The target is an AB hydrolase-1 domain-containing protein.

Target sequence: MTLDLNLRVVRTNAEVSGPSVLFIHGFASSGELNWERSRWLKYSTDAGRSVLLVDLPGHGEDPRRNEGSWAPSQIRQALAAIVMEFDEGPVDVIGYSLGSRLAWEFAAFNPDLVEHLVMGGPGAGDPLASFDLVQGRAHVAAGEPINDDYTATIMTIAQAEPSNDISALFELIEAIKSEPYDPAAKVPSVPTLLVAGDQDDLATTLPRLRRLLKDAGTRNEVLWLAGRNHANAVTSRDFKEKALEFLAS

Starting binder sequence: MSEREFLKKYAKRILNVYEASIEQAKPKIKKKKKKKGGGGASKPIERAEKFLKFLKRKRDAIKKVVEELEEDDDDDDDDDDADDELFFVLFVLF

Backbone model:
């Protein structure tokens, strides 16, 4: 059974300049928070690009509770269905953090559906590997302390967004962990831009991704955003401008 | 809703989560200390105190962001050239 992800399509009012852009948000965020409220939607439509915003399971306006696994392979299958049913040819893909892992895998498994790949806050390891589900669940159920700063921060962000279904988010983390991220197993062949803040402690393995792209002969570029970390890179004007310039090349 | 109005609302939600977590944590630490005769060196007490310290540090940081967003009386426009520093402060909580 194919996942039915929430999708919002926003058509550009400007002269169309290229393929539509599929945006994939990071964990505990949404199409709205990650891309619309950070002005990615505005920059994209002003540049002549229509936009496909998805909400991952348990996020945003996803109306569904998962009765089974929401593994990365099932998410990729749903994204492929969205692009094929959209029926306007290949898209450009922009993903952030967890969304960048999903975007790498999507482009690698579906090269005929993707023209360009942009990855923000990317790493060669699983973005959620260090999330402590035991402490997260105990905190929600009984107010127990979380002694890992990363887990505590993610829990706060997840709880601050009323559209998040916390139980579904825990199930999603389990599902993602069931299919470990191995970027070397299949490397995208489409032009790829890697972007991260130079203070992003979660993106320190970005250079390994670039090595994989180079060894595969994939055209690639890197942008390091001065003074930015994992949370604030997505709001960078430099990031948005470079991404749209890259997509147009 | 303007991007600045949304940012204020979102920052306040984060502040509220930290404040609620702080209020939940305080009586649990106090109760544990009573049972241990006031010794603050036990592993469960130290873990709970470390978490409370983390929560307070983060609460203070986001509270400053909320105050800065509320101080700007001249931001009645939705100018696309808004300072990236103002918008990204919310995301630096990592």

Every structure and outcome here reflects a computed view of the interface, not a laboratory measurement.

The first design changes the binder's Glu3 to Asp in helix 1 and Asp81 to Gly in helix 3. Glu3 grazes target Arg37 and Arg39; Asp81 has no stable partner. With these edits, predicted binding goes down. Asp3 forms salt bridges with both arginines, so the contacts do not explain the loss, although glycine may loosen helix 3. The starting binder remains the reference.

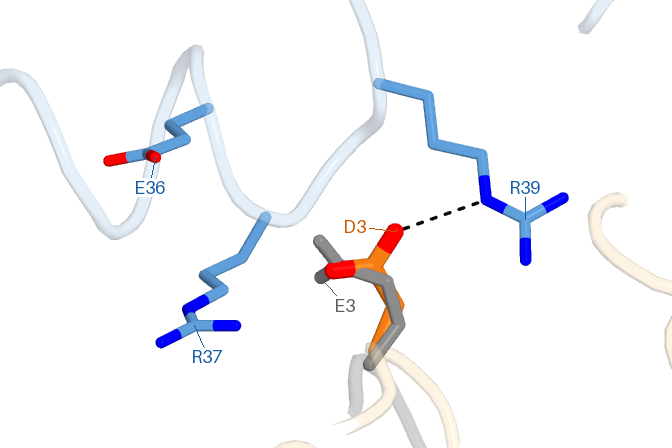
Glu3 to Asp near target Arg37 and Arg39, with the old side chain gray, the new one orange and target residues blue. Here and below, any dashes link polar atoms that lie close in one sampled model; the text follows the consensus of the predictions, so the two can differ.

The next design changes Phe6 to Trp in helix 1 and Leu86 to Phe in helix 3. Phe6 rests against target Leu33 and Arg37, while Leu86 makes no lasting contact. The mutant looks like an improvement in the prediction. Trp6 keeps those partners, and Phe86 reaches target Leu33, Arg37, Ser38 and Thr235. The rings plausibly cover this patch more fully, though their contributions cannot be separated. This design becomes the reference.

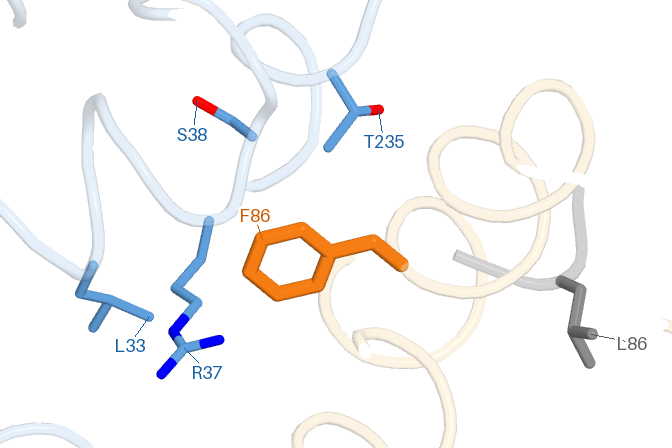
Leu86 to Phe by target Leu33, Arg37, Ser38 and Thr235, with the old binder superimposed on the new pose.

Binder Gln24, beside target Gly143, changes to Glu, and Asp83, paired with target Lys240, also changes to Glu. Should these edits be made, recognition is expected to continue unaltered. Glu24 stays beside Gly143 and Glu83 pairs with target Arg237, apparently trading one salt bridge for another. Neither edit is kept.

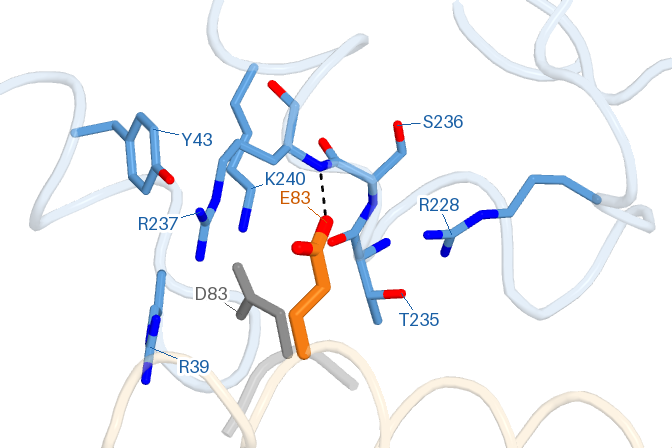
Asp83 to Glu near target Arg237 and Lys240.

In helix 1, Trp6 to Gln alters the contact with target Leu33 and Arg37, and Gln24 to Arg the contact with Gly143. After these edits, the binder likely binds far more loosely. No reliable pose emerges. Losing the ring's nonpolar surface is a plausible cause, but Arg24 may contribute. The reference stands.

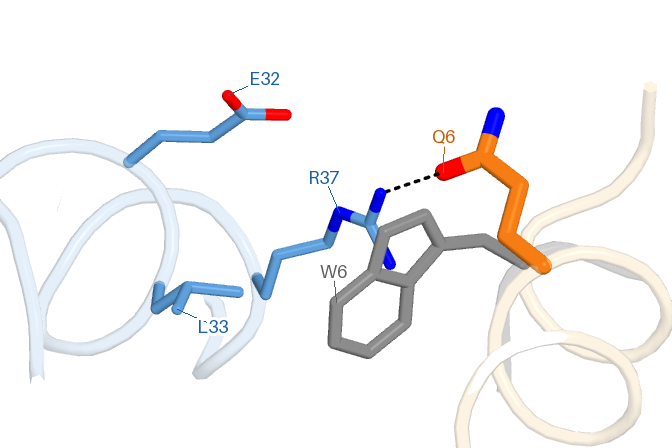
Trp6 to Gln, shown with target Leu33 and Arg37.

Next come Val17 to Thr in helix 1 and Phe87 to Tyr in helix 3. Val17 lies against target Thr156, Gln159 and Ala160, and Phe87 against Arg228 and Asn232. With both edits, modelled binding falls sharply. The binder shifts, Thr17 retains only Ala160, and Tyr87 moves to target Thr235. Each edit introduces a hydroxyl, which may be costly to bury. Both are dropped.

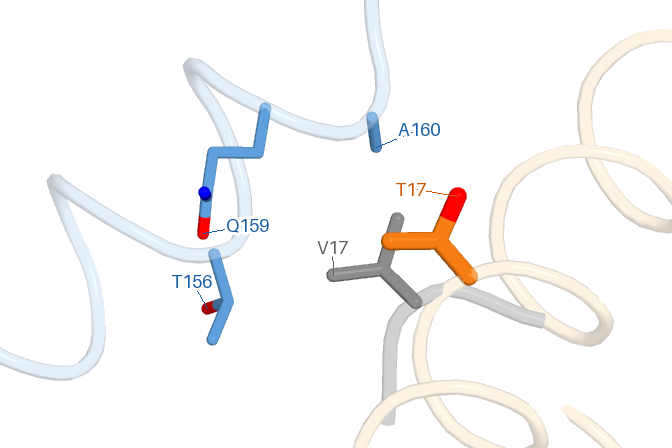
Val17 to Thr beside target Thr156, Gln159 and Ala160.

Lys50 to Val edits a helix 2 residue that brushes target Asn147, while Phe94 to Tyr edits the binder's last residue, which touches Thr153 and Ala231. The modelled mutant looks like a large step backward. Val50 has no steady partner. Tyr94 reaches target Tyr150, Ile154, Leu202 and His230 and hydrogen-bonds through its backbone to Ser97 and Leu98. The whole pose shifts, however, and contacts with target Arg39 and Gln159 disappear, perhaps outweighing the gains. The reference is unchanged.

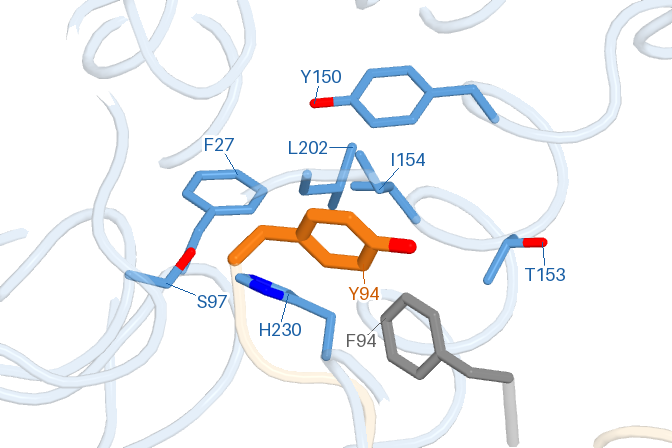
Phe94 to Tyr among target Ser97, Tyr150, Ile154 and His230, with the old binder superimposed on the new pose.

Binder Tyr10, which touches target Leu33 and Glu161, changes to Glu, and Phe54, which covers Asp149 and Ala152 from helix 2, changes to Pro. With these substitutions, recognition is predicted to deteriorate severely. The model finds no convincing placement. Glu10 could repel Glu161, and proline could disrupt the helix. Neither is retained.

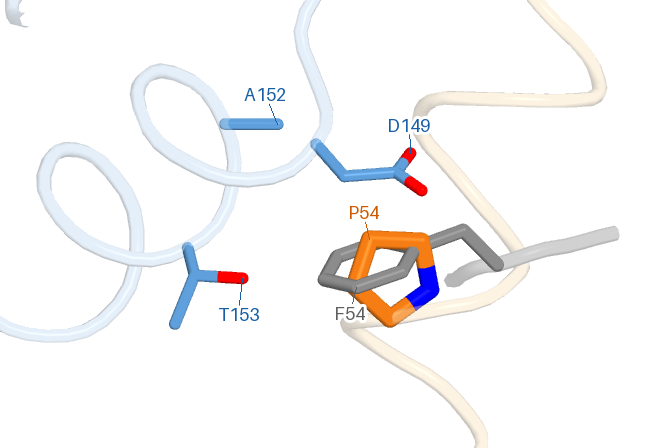
Phe54 to Pro, shown with target Asp149, Ala152 and Thr153.

In helix 2, Ala48 to Met enlarges a residue just touching target Pro145, and Phe54 to Ile replaces the ring over Asp149 and Ala152. After these edits, the binder likely binds much more loosely. Met48 meets Pro145, but Ile54 only skims the surface, and the pose moves. A branched side chain may substitute poorly for a flat ring, or methionine may displace the helix. The design is set aside.

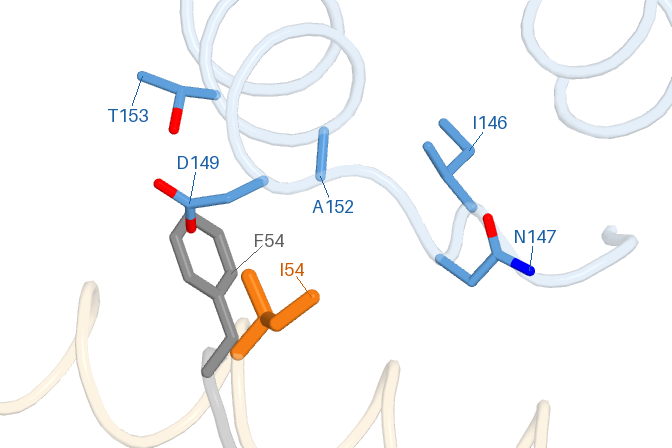
Phe54 to Ile near target Ile146, Asp149 and Ala152.

The following design combines Tyr18 to Leu, at a helix 1 contact with target Thr156, and Phe86 to Thr, at the patch of Leu33, Arg37, Ser38 and Thr235. If both are made, computed binding goes down. Leu18 still touches Thr156, whereas Thr86, like the original leucine, finds no steady partner. This suggests that position 86 needs a large ring to reach the target. The reference keeps Tyr18 and Phe86.

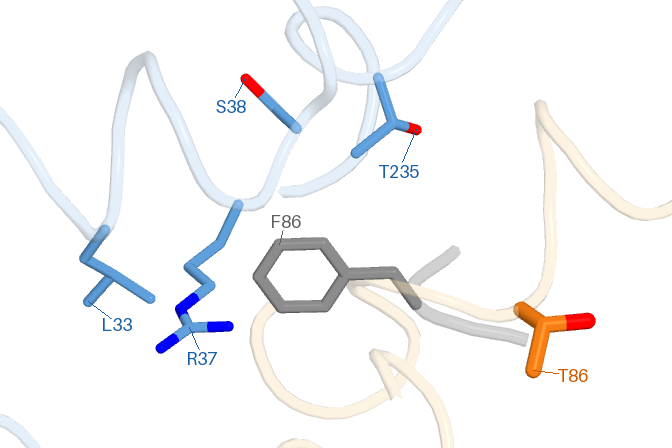
Phe86 to Thr opposite target Leu33, Arg37, Ser38 and Thr235.

Phe51 to Leu changes the helix 2 contact with target His139, Pro145 and Ile146. Leu90 to Glu changes the helix 3 contact with Ala231 and Asn232. The prediction makes this mutant look like a major setback. No dependable pose is found. Either the smaller side chain or a charge placed against alanine could undo the packing. Both edits are discarded.

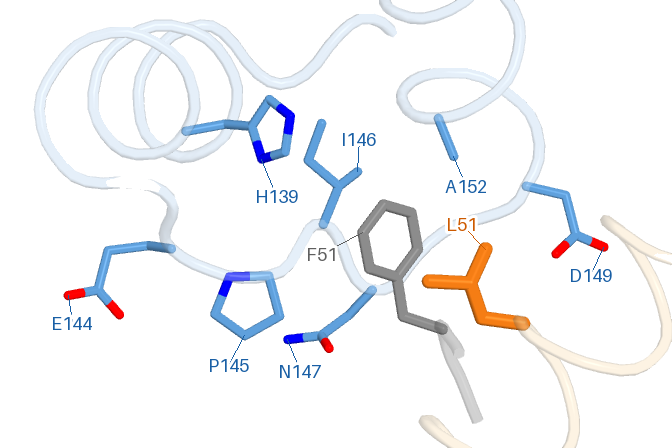
Phe51 to Leu, shown with target His139, Pro145 and Ile146.

Binder Lys28, which touches target Gly143 and hydrogen-bonds to the Ala142 backbone, changes to Leu. Arg47, beside target Asn147, changes to Lys. Should both be made, predicted recognition stays about the same. Leu28 still touches Gly143, and Lys47 meets Pro145 and Asn147. Both positions lose hydrogen bonds, which may be worth little where water competes for them. The reference stays.

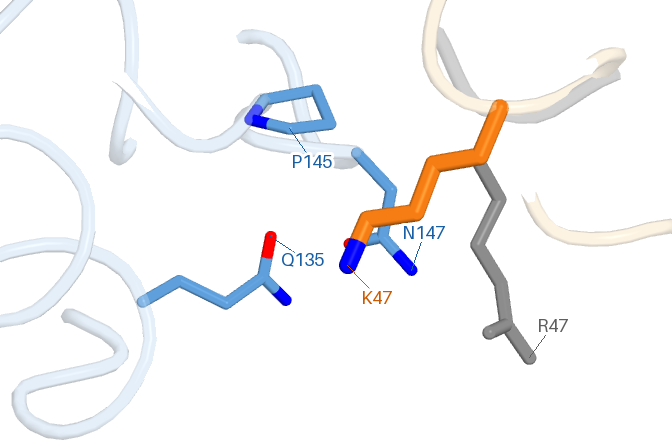
Arg47 to Lys beside target Pro145 and Asn147.

Ile14 to Leu alters a faint helix 1 contact with target Thr156 and Ala160, and Phe54 to Tyr adds a hydroxyl to the ring over Asp149 and Ala152. After these edits, the binder likely binds far more weakly. Leu14 touches Ala160, while Tyr54 keeps its partners and adds hydrogen bonds to target Thr153. These contacts leave the loss unexplained. Neither edit is kept.

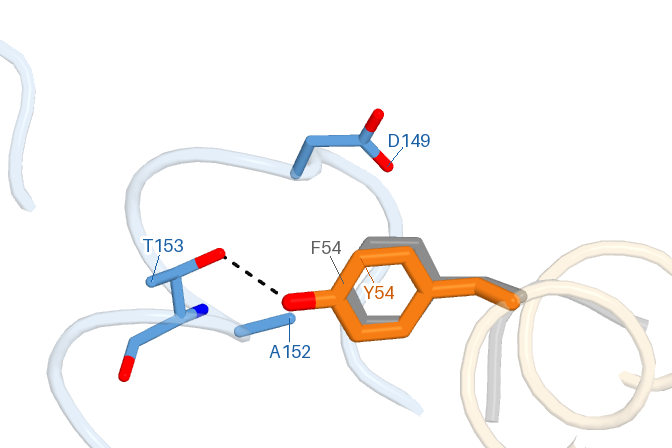
Phe54 to Tyr by target Asp149, Ala152 and Thr153.

Another design changes Phe54 to Trp over target Asp149 and Ala152, along with Asp81 to Glu at a position without stable contacts. With this pair, predicted binding stays put. Trp54 rests on Ala152 and hydrogen-bonds to Asp149, while Glu81 remains unengaged. The site apparently has room for a larger ring, although the tyrosine design shows that a ring guarantees nothing. The reference is retained.

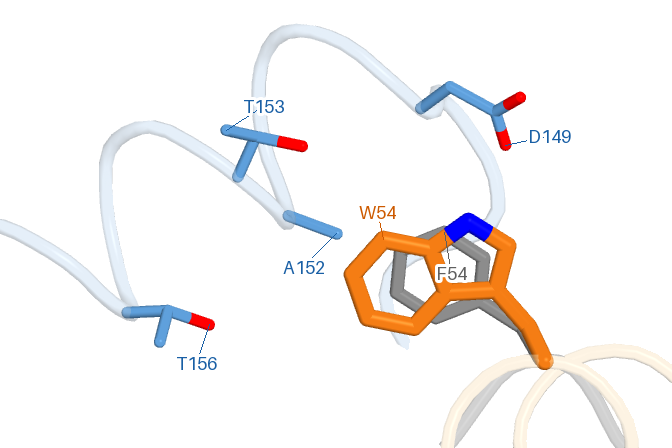
Phe54 to Trp near target Asp149 and Ala152.

Binder Lys32, in light contact with target Glu144, changes to Gln, and Phe87, against Arg228 and Asn232, changes to Leu. The computed mutant looks like a step backward. Gln32 loses its contact, while Leu87 keeps both partners. The cost may come from lost charge attraction or from leucine's smaller surface. The edits are dropped.

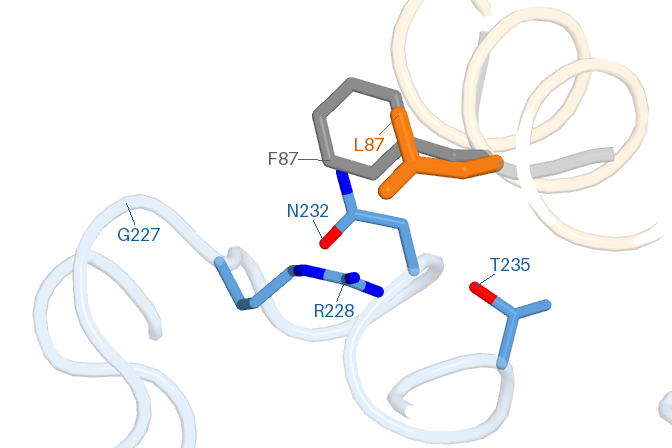
Phe87 to Leu beside target Arg228 and Asn232.

Ser21 to Asn lengthens a helix 1 residue that scarcely reaches target His139, and Ala82 to His enlarges a helix 3 residue with no steady partner. Should both be made, recognition is expected to improve. Asn21 hydrogen-bonds to target His139 and Gln159. His82 hydrogen-bonds to the target's Arg37 backbone and leans on Arg39. Both seem to bridge gaps to polar groups, so neither earns sole credit. This design becomes the reference.

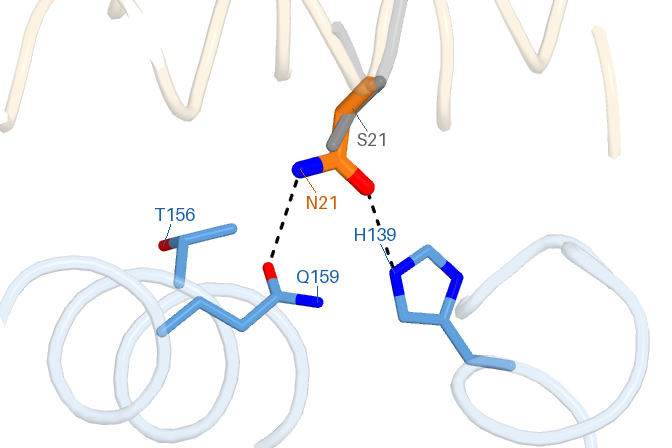
Ser21 to Asn near target His139 and Gln159.

Binder Arg47, against target Asn147, changes to Gln, and Phe91, against Asn229 and Asn232, changes to Leu. After these edits, the binder likely binds as before. Gln47 still meets Asn147. Leu91 loses the ring's packing but keeps the backbone hydrogen bond to Asn229, suggesting that the ring is dispensable. The reference stands.

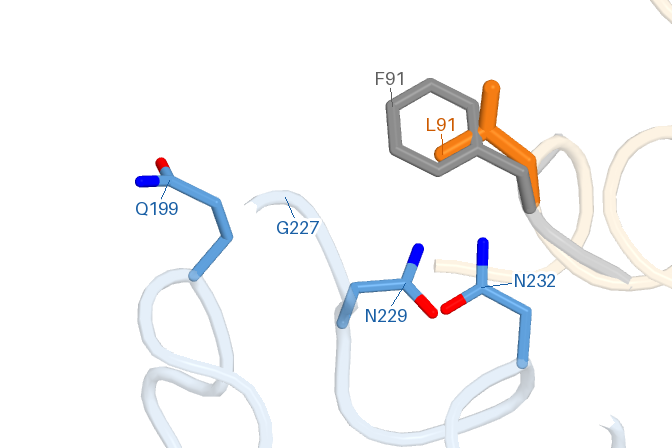
Phe91 to Leu near target Asn229 and Asn232.

The best design overall carries Phe6 to Trp, Ser21 to Asn, Ala82 to His and Leu86 to Phe. It is predicted to bind better than the start, with a confidently modelled interface.

Final binder sequence: MSEREWLKKYAKRILNVYEANIEQAKPKIKKKKKKKGGGGASKPIERAEKFLKFLKRKRDAIKKVVEELEEDDDDDDDDDDHDDEFFFVLFVLF

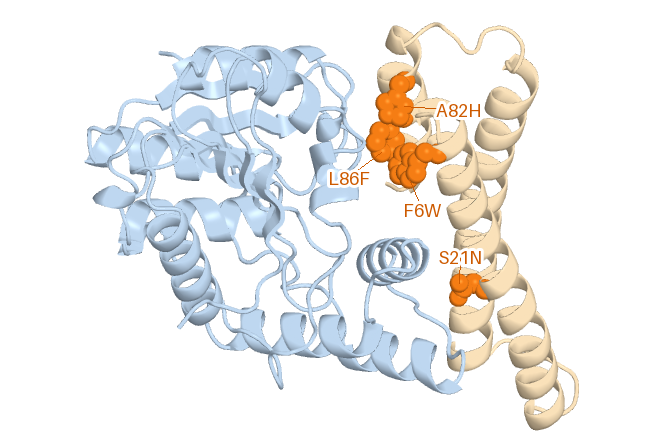
The final complex, with the target pale blue, the binder pale orange and the changed side chains as orange spheres.

For this target, the predictions favor aromatic rings at binder positions 6 and 86, around target Leu33 and Arg37. They also favor keeping nonpolar contacts: binder Val17 against target Ala160, Phe51 against Pro145 and Ile146, Phe or Trp at 54 over Ala152, Phe87 and Leu90 near Asn232, and Phe94 near Ile157 and Ala231. Hydrogen-bonding side chains suit binder positions 21 and 82, and acids in helix 3 complement target Arg237 and Lys240. Binder positions 28, 47 and 91 appear tolerant.

The predictions disfavor shrinking the rings at 6, 51, 54, 86 and 87, placing proline in helix 2, and adding charges or hydroxyls to the nonpolar contacts, even when new hydrogen bonds result. Because the edits come in pairs, each single-position preference remains an inference.